# Nanobody variants against ribonuclease P protein

Target, the ribonuclease P protein component from Actinomycetota: MLAAINRLTSREDFARVTRSPIRSTTKSLVGYLSKEPNLISPKVGFVVSRAIGGSVIRHRVTRQLRHASKSSLHILPPQSMVVIRATKHEQNVHNEIPRLFTALNEKAGR

Starting nanobody, numbered sequentially along its chain: EVQLVESGGGVVQPGRSLRLSCAASGFDLYDYAIHWVRQAPGKGLEWIGNIYFFGSKAYNPSLKSLVTISRDDSTNTLYLQMNSLRAEDTAIYYCARSLFPGPIGELDYWGKGTLVTVSS

Predicted structure:
């Protein structure tokens, strides 16, 4: 379970991060990264498209992404906020997270 | 099927206000950046602004004081409020969609446009 300190919860933060030019895509995910000089550790938030399915499916996808994000937090720059947008229903969506975070970290270092 | 249908255009007198609508179907407006873009006769495309996740808005700095973009998720409709219209605001007004709120070149679906003519 992703710890509370690593959860993005503010509507204003979501709005800012999703406009960041630092972004990458995988088969079913879009990731956005904003550099945040005042953070101690990364924060991750989730947006699951209604096109994926009903609320049960979307809640399950969110849980999968939270679990996978906890396991891959070390890839992200510590002073970052990340929003992960799920755009397609994939049973193995959690396997995409390490690749997404790696791509975001590489783009952030440019 | 993805569709964007603009409406509300017409002939208006200078100094008046006008609200344009963009009805979306085949997708949820909330999932995309939705833009207003205009093209005056004989001119190139001019980006007006957009709305994105969580209601965040961005505007062309030269138009920011004259326009307001809003969205009604319950009707899947985007609006453009324009104030203090001038003859130079005569244009075809389009709504358009993109996955990201980036440059105008990333727009994937466009409406047919609605003509606004500002004339005395």
């Amino acid at each position: 379970m992703l710890a509370a300190i690593n959860r993005l919860t503010s509507r204003e933060d979501f709005a800012r991060v999703t406009r960041s030019p630092i972004r990458s895509t995988t088969k079913s995910l879009v990731g956005y990264l904003s550099k945040e000089p005042n953070l101690i550790s990364p924060k991750v938030g989730f947006v699951v498209s209604r096109a994926i399915g009903g609320s049960v499916i979307r809640h399950r996808v969110t849980r999968q992404l939270r679990h996978a994000s906890k396991s891959s937090l070390h890839i992200l720059p510590p002073q970052s906020m990340v929003v992960i947008r799920a755009t397609k229903h994939e049973q193995n969506v959690h396997n995409e997270i390490p690749r997404l975070f790696t791509a975001l970290n590489e783009k952030a270092g440019r | 099927e993805v569709q964007l249908v603009e409406s509300g255009g017409g002939v208006v007198q200078p100094g008046r206000s006008l609200r344009l609508s963009c009805a979306a179907s085949g997708f949820d407006l909330y999932d995309y950046a939705i833009h207003w873009v205009r093209q005056a006769p004989g001119k190139g495309l001019e980006w007006i602004g957009n709305i994105y996740f969580f209601g965040s808005k961005a505007y062309n700095p030269s138009l920011k004081s004259l326009v307001t973009i809003s969205r009604d998720d319950s009707t899947n409709t985007l609006y453009l409020q324009m104030n203090s219209l001038r003859a130079e605001d005569t244009a075809i007004y389009y709504c358009a969609r993109s996955l990201f709120p980036g440059p105008i070149g990333e727009l994937d679906y466009w409406g047919k446009g609605t003509l606004v003519t500002v004339s005395s």

All structures and binding effects here are predicted by computation; none is measured in a laboratory.

## CDR2 and the target's Arg11–Arg19 stretch

Does the Y52Q mutant lose or gain affinity relative to the starting design, our first template? It is predicted to lose a great deal. Binder Tyr52 rests against target Thr18 and Arg19 and hydrogen-bonds to target Tyr32. Glutamine yields no reliable pose, suggesting that a flexible amide cannot stand in for the ring.

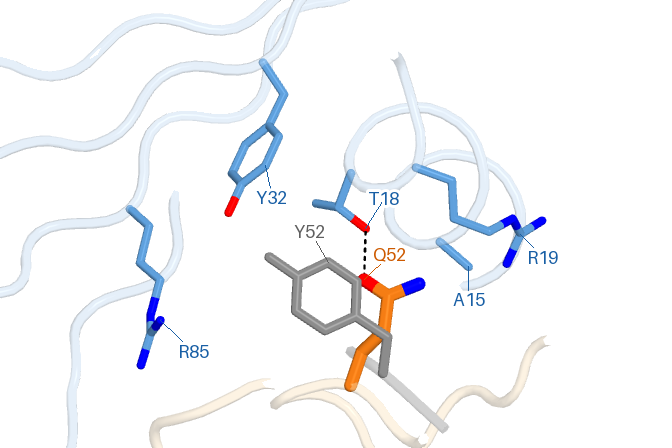
Y52Q, with the old side chain gray, the new one orange, and target residues including Thr18, Arg19 and Tyr32 blue. The close-ups each come from a single predicted structure, whose polar contacts are dashed; some don't hold up in repeat predictions, and the text doesn't count them.

Do F54Q and E106D improve recognition of the target? No, predicted recognition worsens sharply, and the mutant has no convincing placement. Binder Phe54 nestles among target Arg11, Phe14, Ala15 and Val47, its backbone hydrogen-bonding to Arg11, while Glu106 in CDR3 makes no lasting contact. Lost hydrophobic packing is the likelier cause, though neither replacement is tested alone.

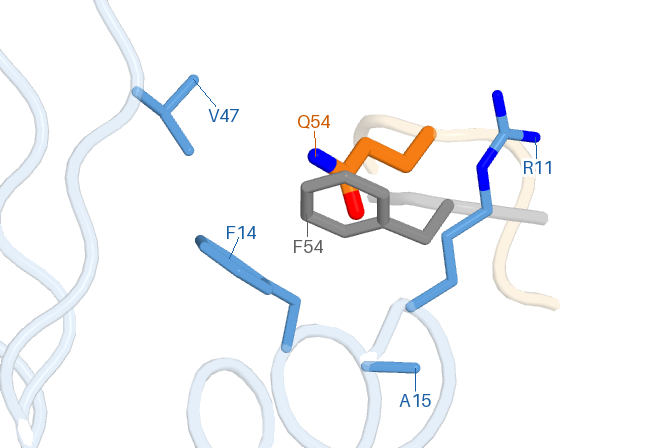
F54Q among target Arg11, Phe14, Ala15 and Val47.

Is the mutant with I51M and F54H predicted to be the better binder? No, it is predicted to be far worse, with an uncertain pose. Binder Ile51 only grazes target Arg19. Histidine keeps a ring at 54 but may be too polar for that patch, although the methionine could also contribute.

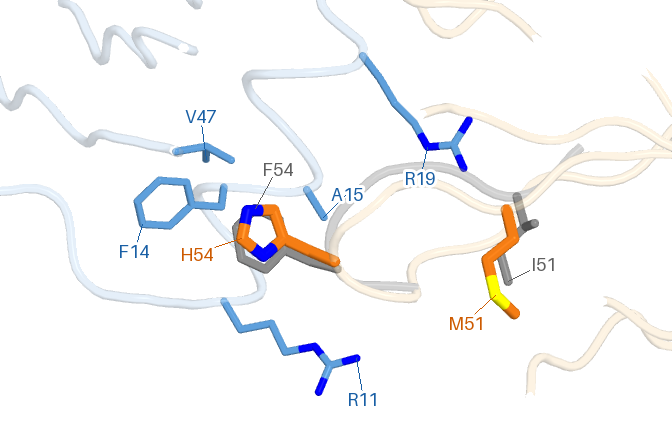
F54H and I51M with target Arg11, Phe14, Ala15, Arg19 and Val47.

Does F54W weaken the interaction? Yes, the modelled interaction weakens greatly, and no dependable pose emerges. Tryptophan is aromatic and largely hydrophobic, so its bulk may be the difficulty in the space beside target Phe14 and Val47.

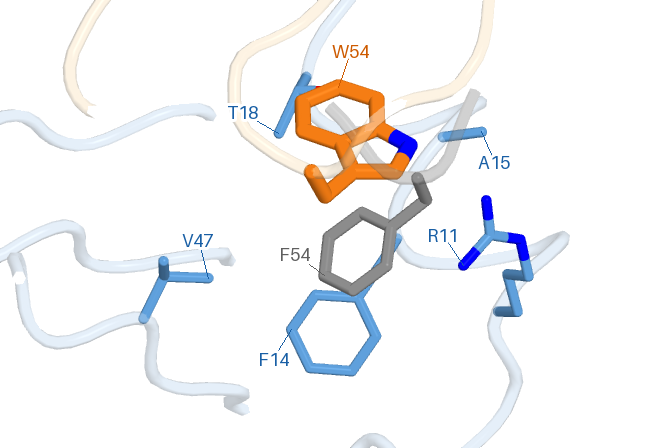
F54W beside target Arg11, Phe14, Ala15, Thr18 and Val47.

Does F53L damage binding? It doesn't; predicted binding improves, and this mutant becomes the template. Binder Phe53 lies against target Thr18, Val47 and Arg85, whereas leucine keeps Thr18 and Arg85 and gives up Val47. The smaller side chain may fit more comfortably, but the contacts alone do not explain the gain.

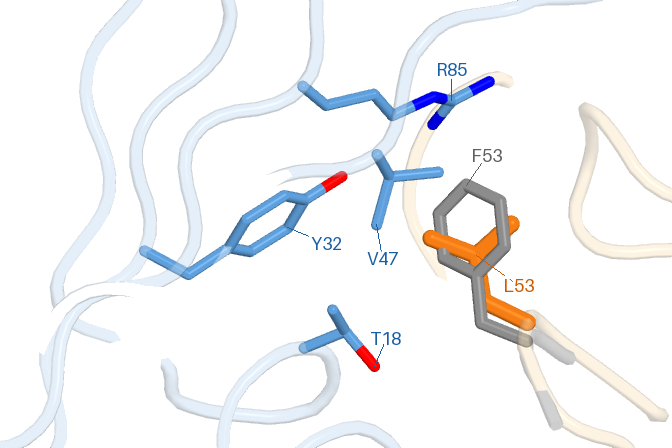
F53L with target Thr18, Tyr32, Val47 and Arg85.

Would swapping in S56D be an upgrade? No, it is a large predicted downgrade. Binder Ser56 touches target Arg19 and hydrogen-bonds to it through both side chain and backbone. Aspartate keeps the backbone bond, forms a salt bridge with Arg19 and reaches target Ala15. These contacts look favorable and leave the loss unexplained.

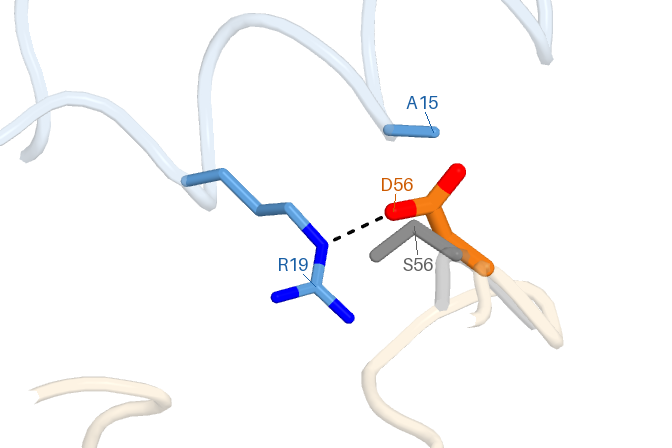
S56D beside target Ala15 and Arg19.

## CDR2 and its neighboring loops

Does the mutant carrying G55D and L99E lose or gain affinity? It gains predicted affinity, and both replacements enter the template. Binder Gly55 hardly reaches target Arg11, but Asp55 forms a salt bridge with it, while binder Phe54 loses its backbone bond to that arginine. In CDR3, Leu99 brushes target Arg85 and Glu99 has no stable partner. The new charge pair plausibly helps, though its effect is not isolated.

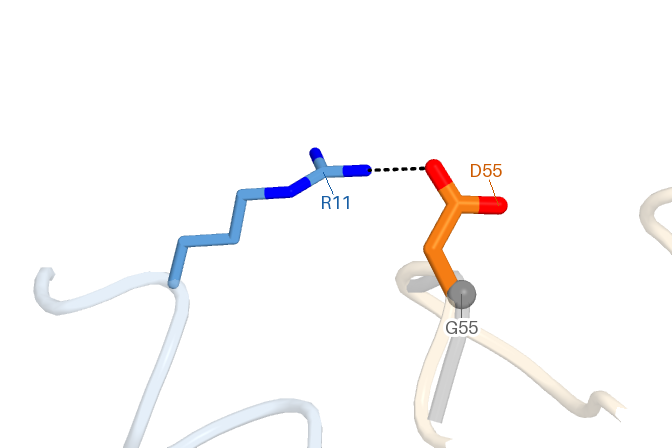
G55D beside target Arg11.

Do Y52A and K57P confer better recognition? No, computed recognition is much poorer, with no trustworthy pose. Alanine removes the ring that meets target Thr18 and Arg19. Binder Lys57 only skims that arginine, but proline could distort the backbone, so either replacement may matter.

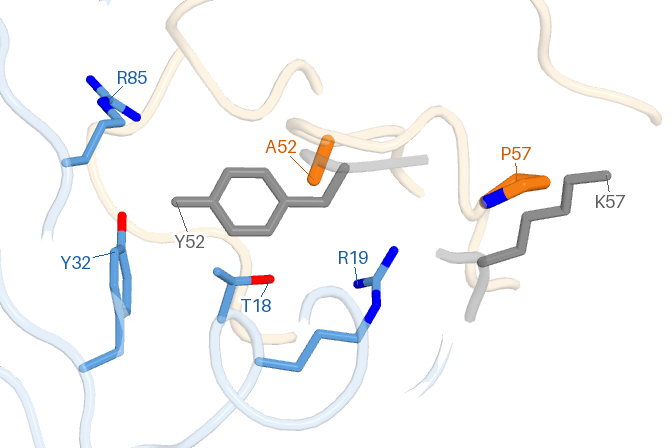
Y52A and K57P with target Thr18, Arg19, Tyr32 and Arg85.

Is P101K expected to make a better binder? No, it is predicted to be worse. Binder Pro101 leans on target Arg19; lysine instead meets target Val30 and makes a backbone hydrogen bond to Tyr32. Binder Asp31, Tyr52 and Phe100 gain polar links to target Arg85, but Phe100 leaves target Arg23. The new bonds apparently do not repay the loss of proline's packing or rigidity.

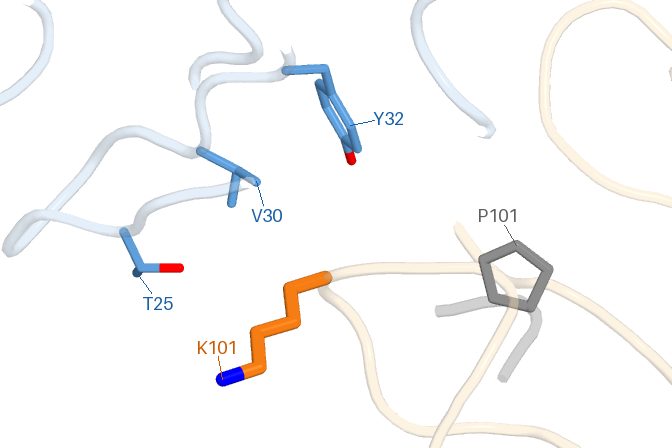
P101K near target Thr25, Val30 and Tyr32, with the old binder laid onto the new pose.

Does S56N loosen the interaction? Yes, it is predicted to weaken it severely. Asparagine retains serine's packing against target Ala15 and Arg19 and its hydrogen bonds to Arg19, so the contacts offer no explanation. Since aspartate also fares badly, this position may need a very small side chain.

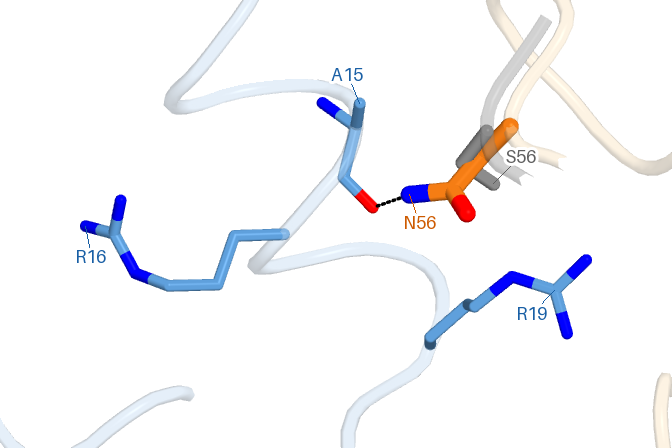
S56N beside target Ala15, Arg16 and Arg19.

Do D31H and Y52E harm binding? They do; modelled binding suffers heavily, and the pose becomes uncertain. Asp31 in CDR1 hydrogen-bonds to target Ser49 and, through its backbone, to Arg85. Losing the binder's Tyr52 ring could suffice, as Y52Q suggests, so histidine's own effect is unknown.

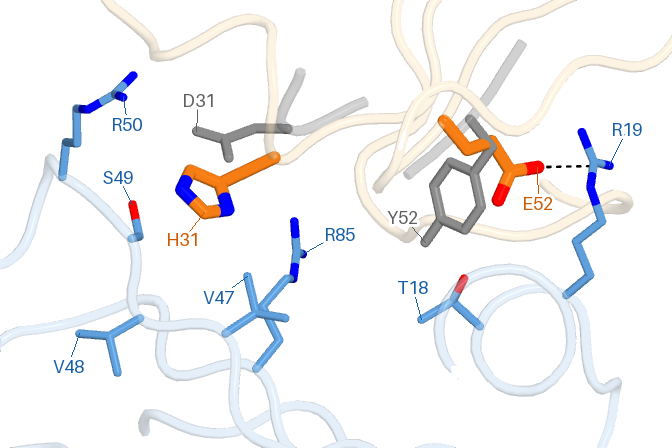
D31H and Y52E with target residues including Thr18, Arg19, Ser49 and Arg85.

Would P101Y be an upgrade for binding? No, the prediction is a steep downgrade. Tyrosine lies against target Arg85 instead of Arg19, and the binder shifts. CDR1 gains contacts with target Ser49 and Arg50, but binder Asn50 and Tyr52 lose their hydrogen bonds to target Arg19 and Tyr32, respectively, and binder Leu53 leaves target Thr18. As with lysine, the result suggests that compact, rigid proline helps seat the loops.

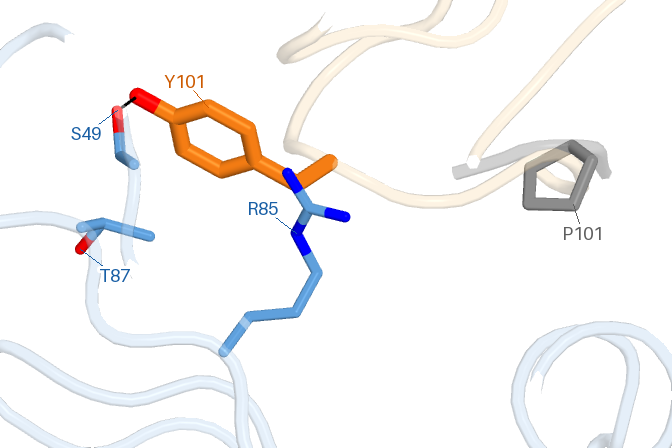
P101Y near target Ser49, Arg85 and Thr87, with the old binder laid onto the new pose.

## Around target Arg19 and the base of CDR3

Does N50Y cost affinity or add to it? It lowers predicted affinity. Binder Asn50 hydrogen-bonds to target Arg19, which tyrosine scarcely touches. That arginine also loses its packing with binder Tyr52 and its hydrogen bonds to binder Ser56, suggesting that the short amide positions it for neighboring residues.

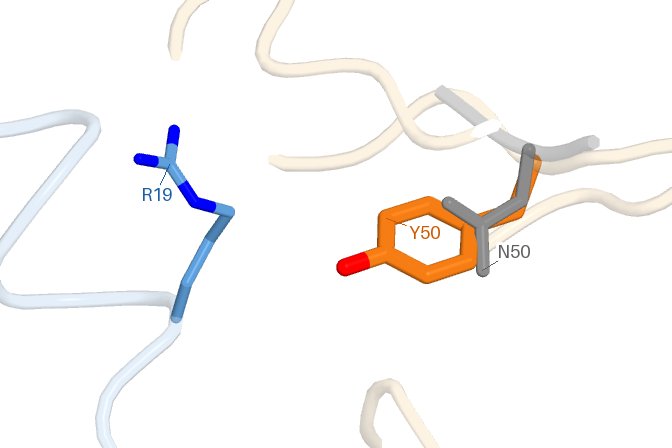
N50Y beside target Arg19.

Does L107I improve recognition? Yes, predicted recognition improves, and the mutant becomes the template. Neither leucine nor isoleucine at this CDR3 position holds a contact with the target. The branch nearer the backbone might influence loop shape, but the contacts do not reveal a cause.

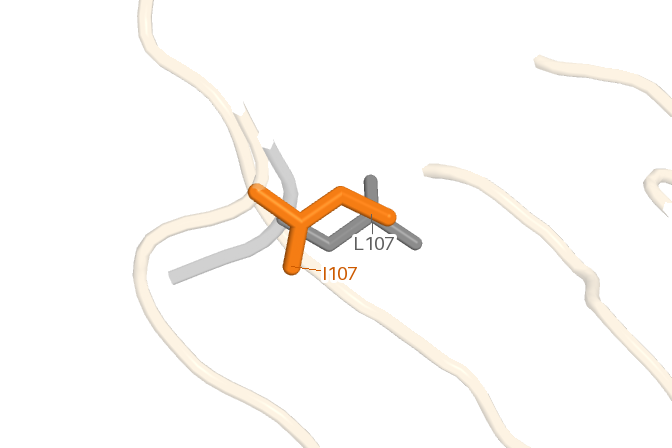
L107I, with no target residue close enough to draw.

Is the mutant with Y52G and P101A predicted to bind better? No, it is predicted to bind far worse, without a credible pose. Binder Tyr52 and Pro101 both press against target Arg19. Shrinking them probably strips that support and loosens the loops, though their shares cannot be separated.

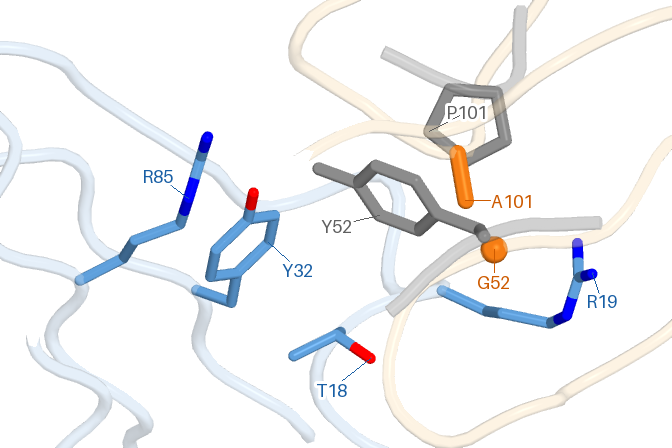
Y52G and P101A with target Thr18, Arg19, Tyr32 and Arg85.

Does Y52F weaken the interaction? Yes, the computed interaction weakens. Phenylalanine preserves packing with target Thr18 and Arg19 but lacks the hydroxyl that bonds to target Tyr32. The loss is milder than in mutants lacking the ring, suggesting that ring and hydroxyl both contribute.

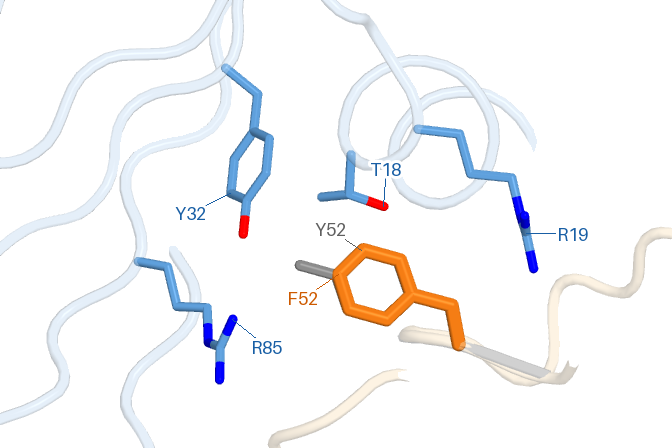
Y52F with target Thr18, Arg19, Tyr32 and Arg85.

## The whole interface

The best design carries F53L, G55D, L99E and L107I and is predicted to bind far better than the start: EVQLVESGGGVVQPGRSLRLSCAASGFDLYDYAIHWVRQAPGKGLEWIGNIYLFDSKAYNPSLKSLVTISRDDSTNTLYLQMNSLRAEDTAIYYCARSEFPGPIGEIDYWGKGTLVTVSS

Its interface is modelled with confidence. Binder Phe54 again makes its backbone bond to target Arg11, and framework Asp73 joins binder Asp28 in forming salt bridges with target Arg50.

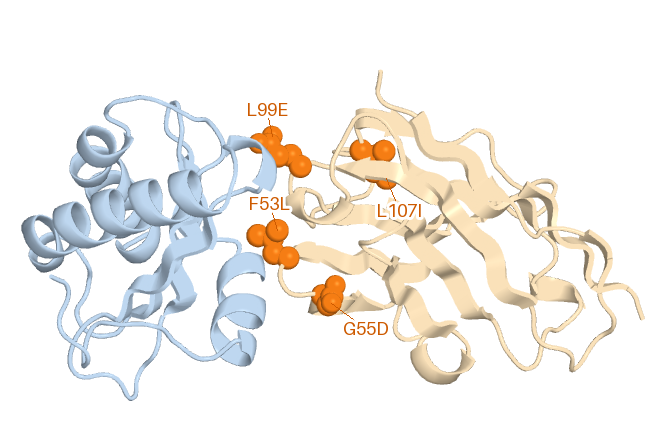
The final complex, with the target pale blue, the binder pale orange and side chains that differ from the start as orange spheres.

The predictions favor a binder that surrounds target Arg19 with a short amide at 50, tyrosine at 52, small serine at 56 and proline at 101. Nearby, they favor phenylalanine at 54 for the hydrophobic patch and leucine over phenylalanine at 53. Aspartate at 55, facing target Arg11, is favored in company with binder Glu99, and isoleucine is preferred at 107. Binder Asp28, Asp31, Asp73 and Phe100 supply further contacts, though none is varied alone.

The predictions argue against removing the ring or hydroxyl at 52, making 54 bulkier or more polar, enlarging 50 or 56, and putting a long or bulky residue at 101. An added salt bridge is no guarantee of better predicted binding, even on this arginine-rich surface.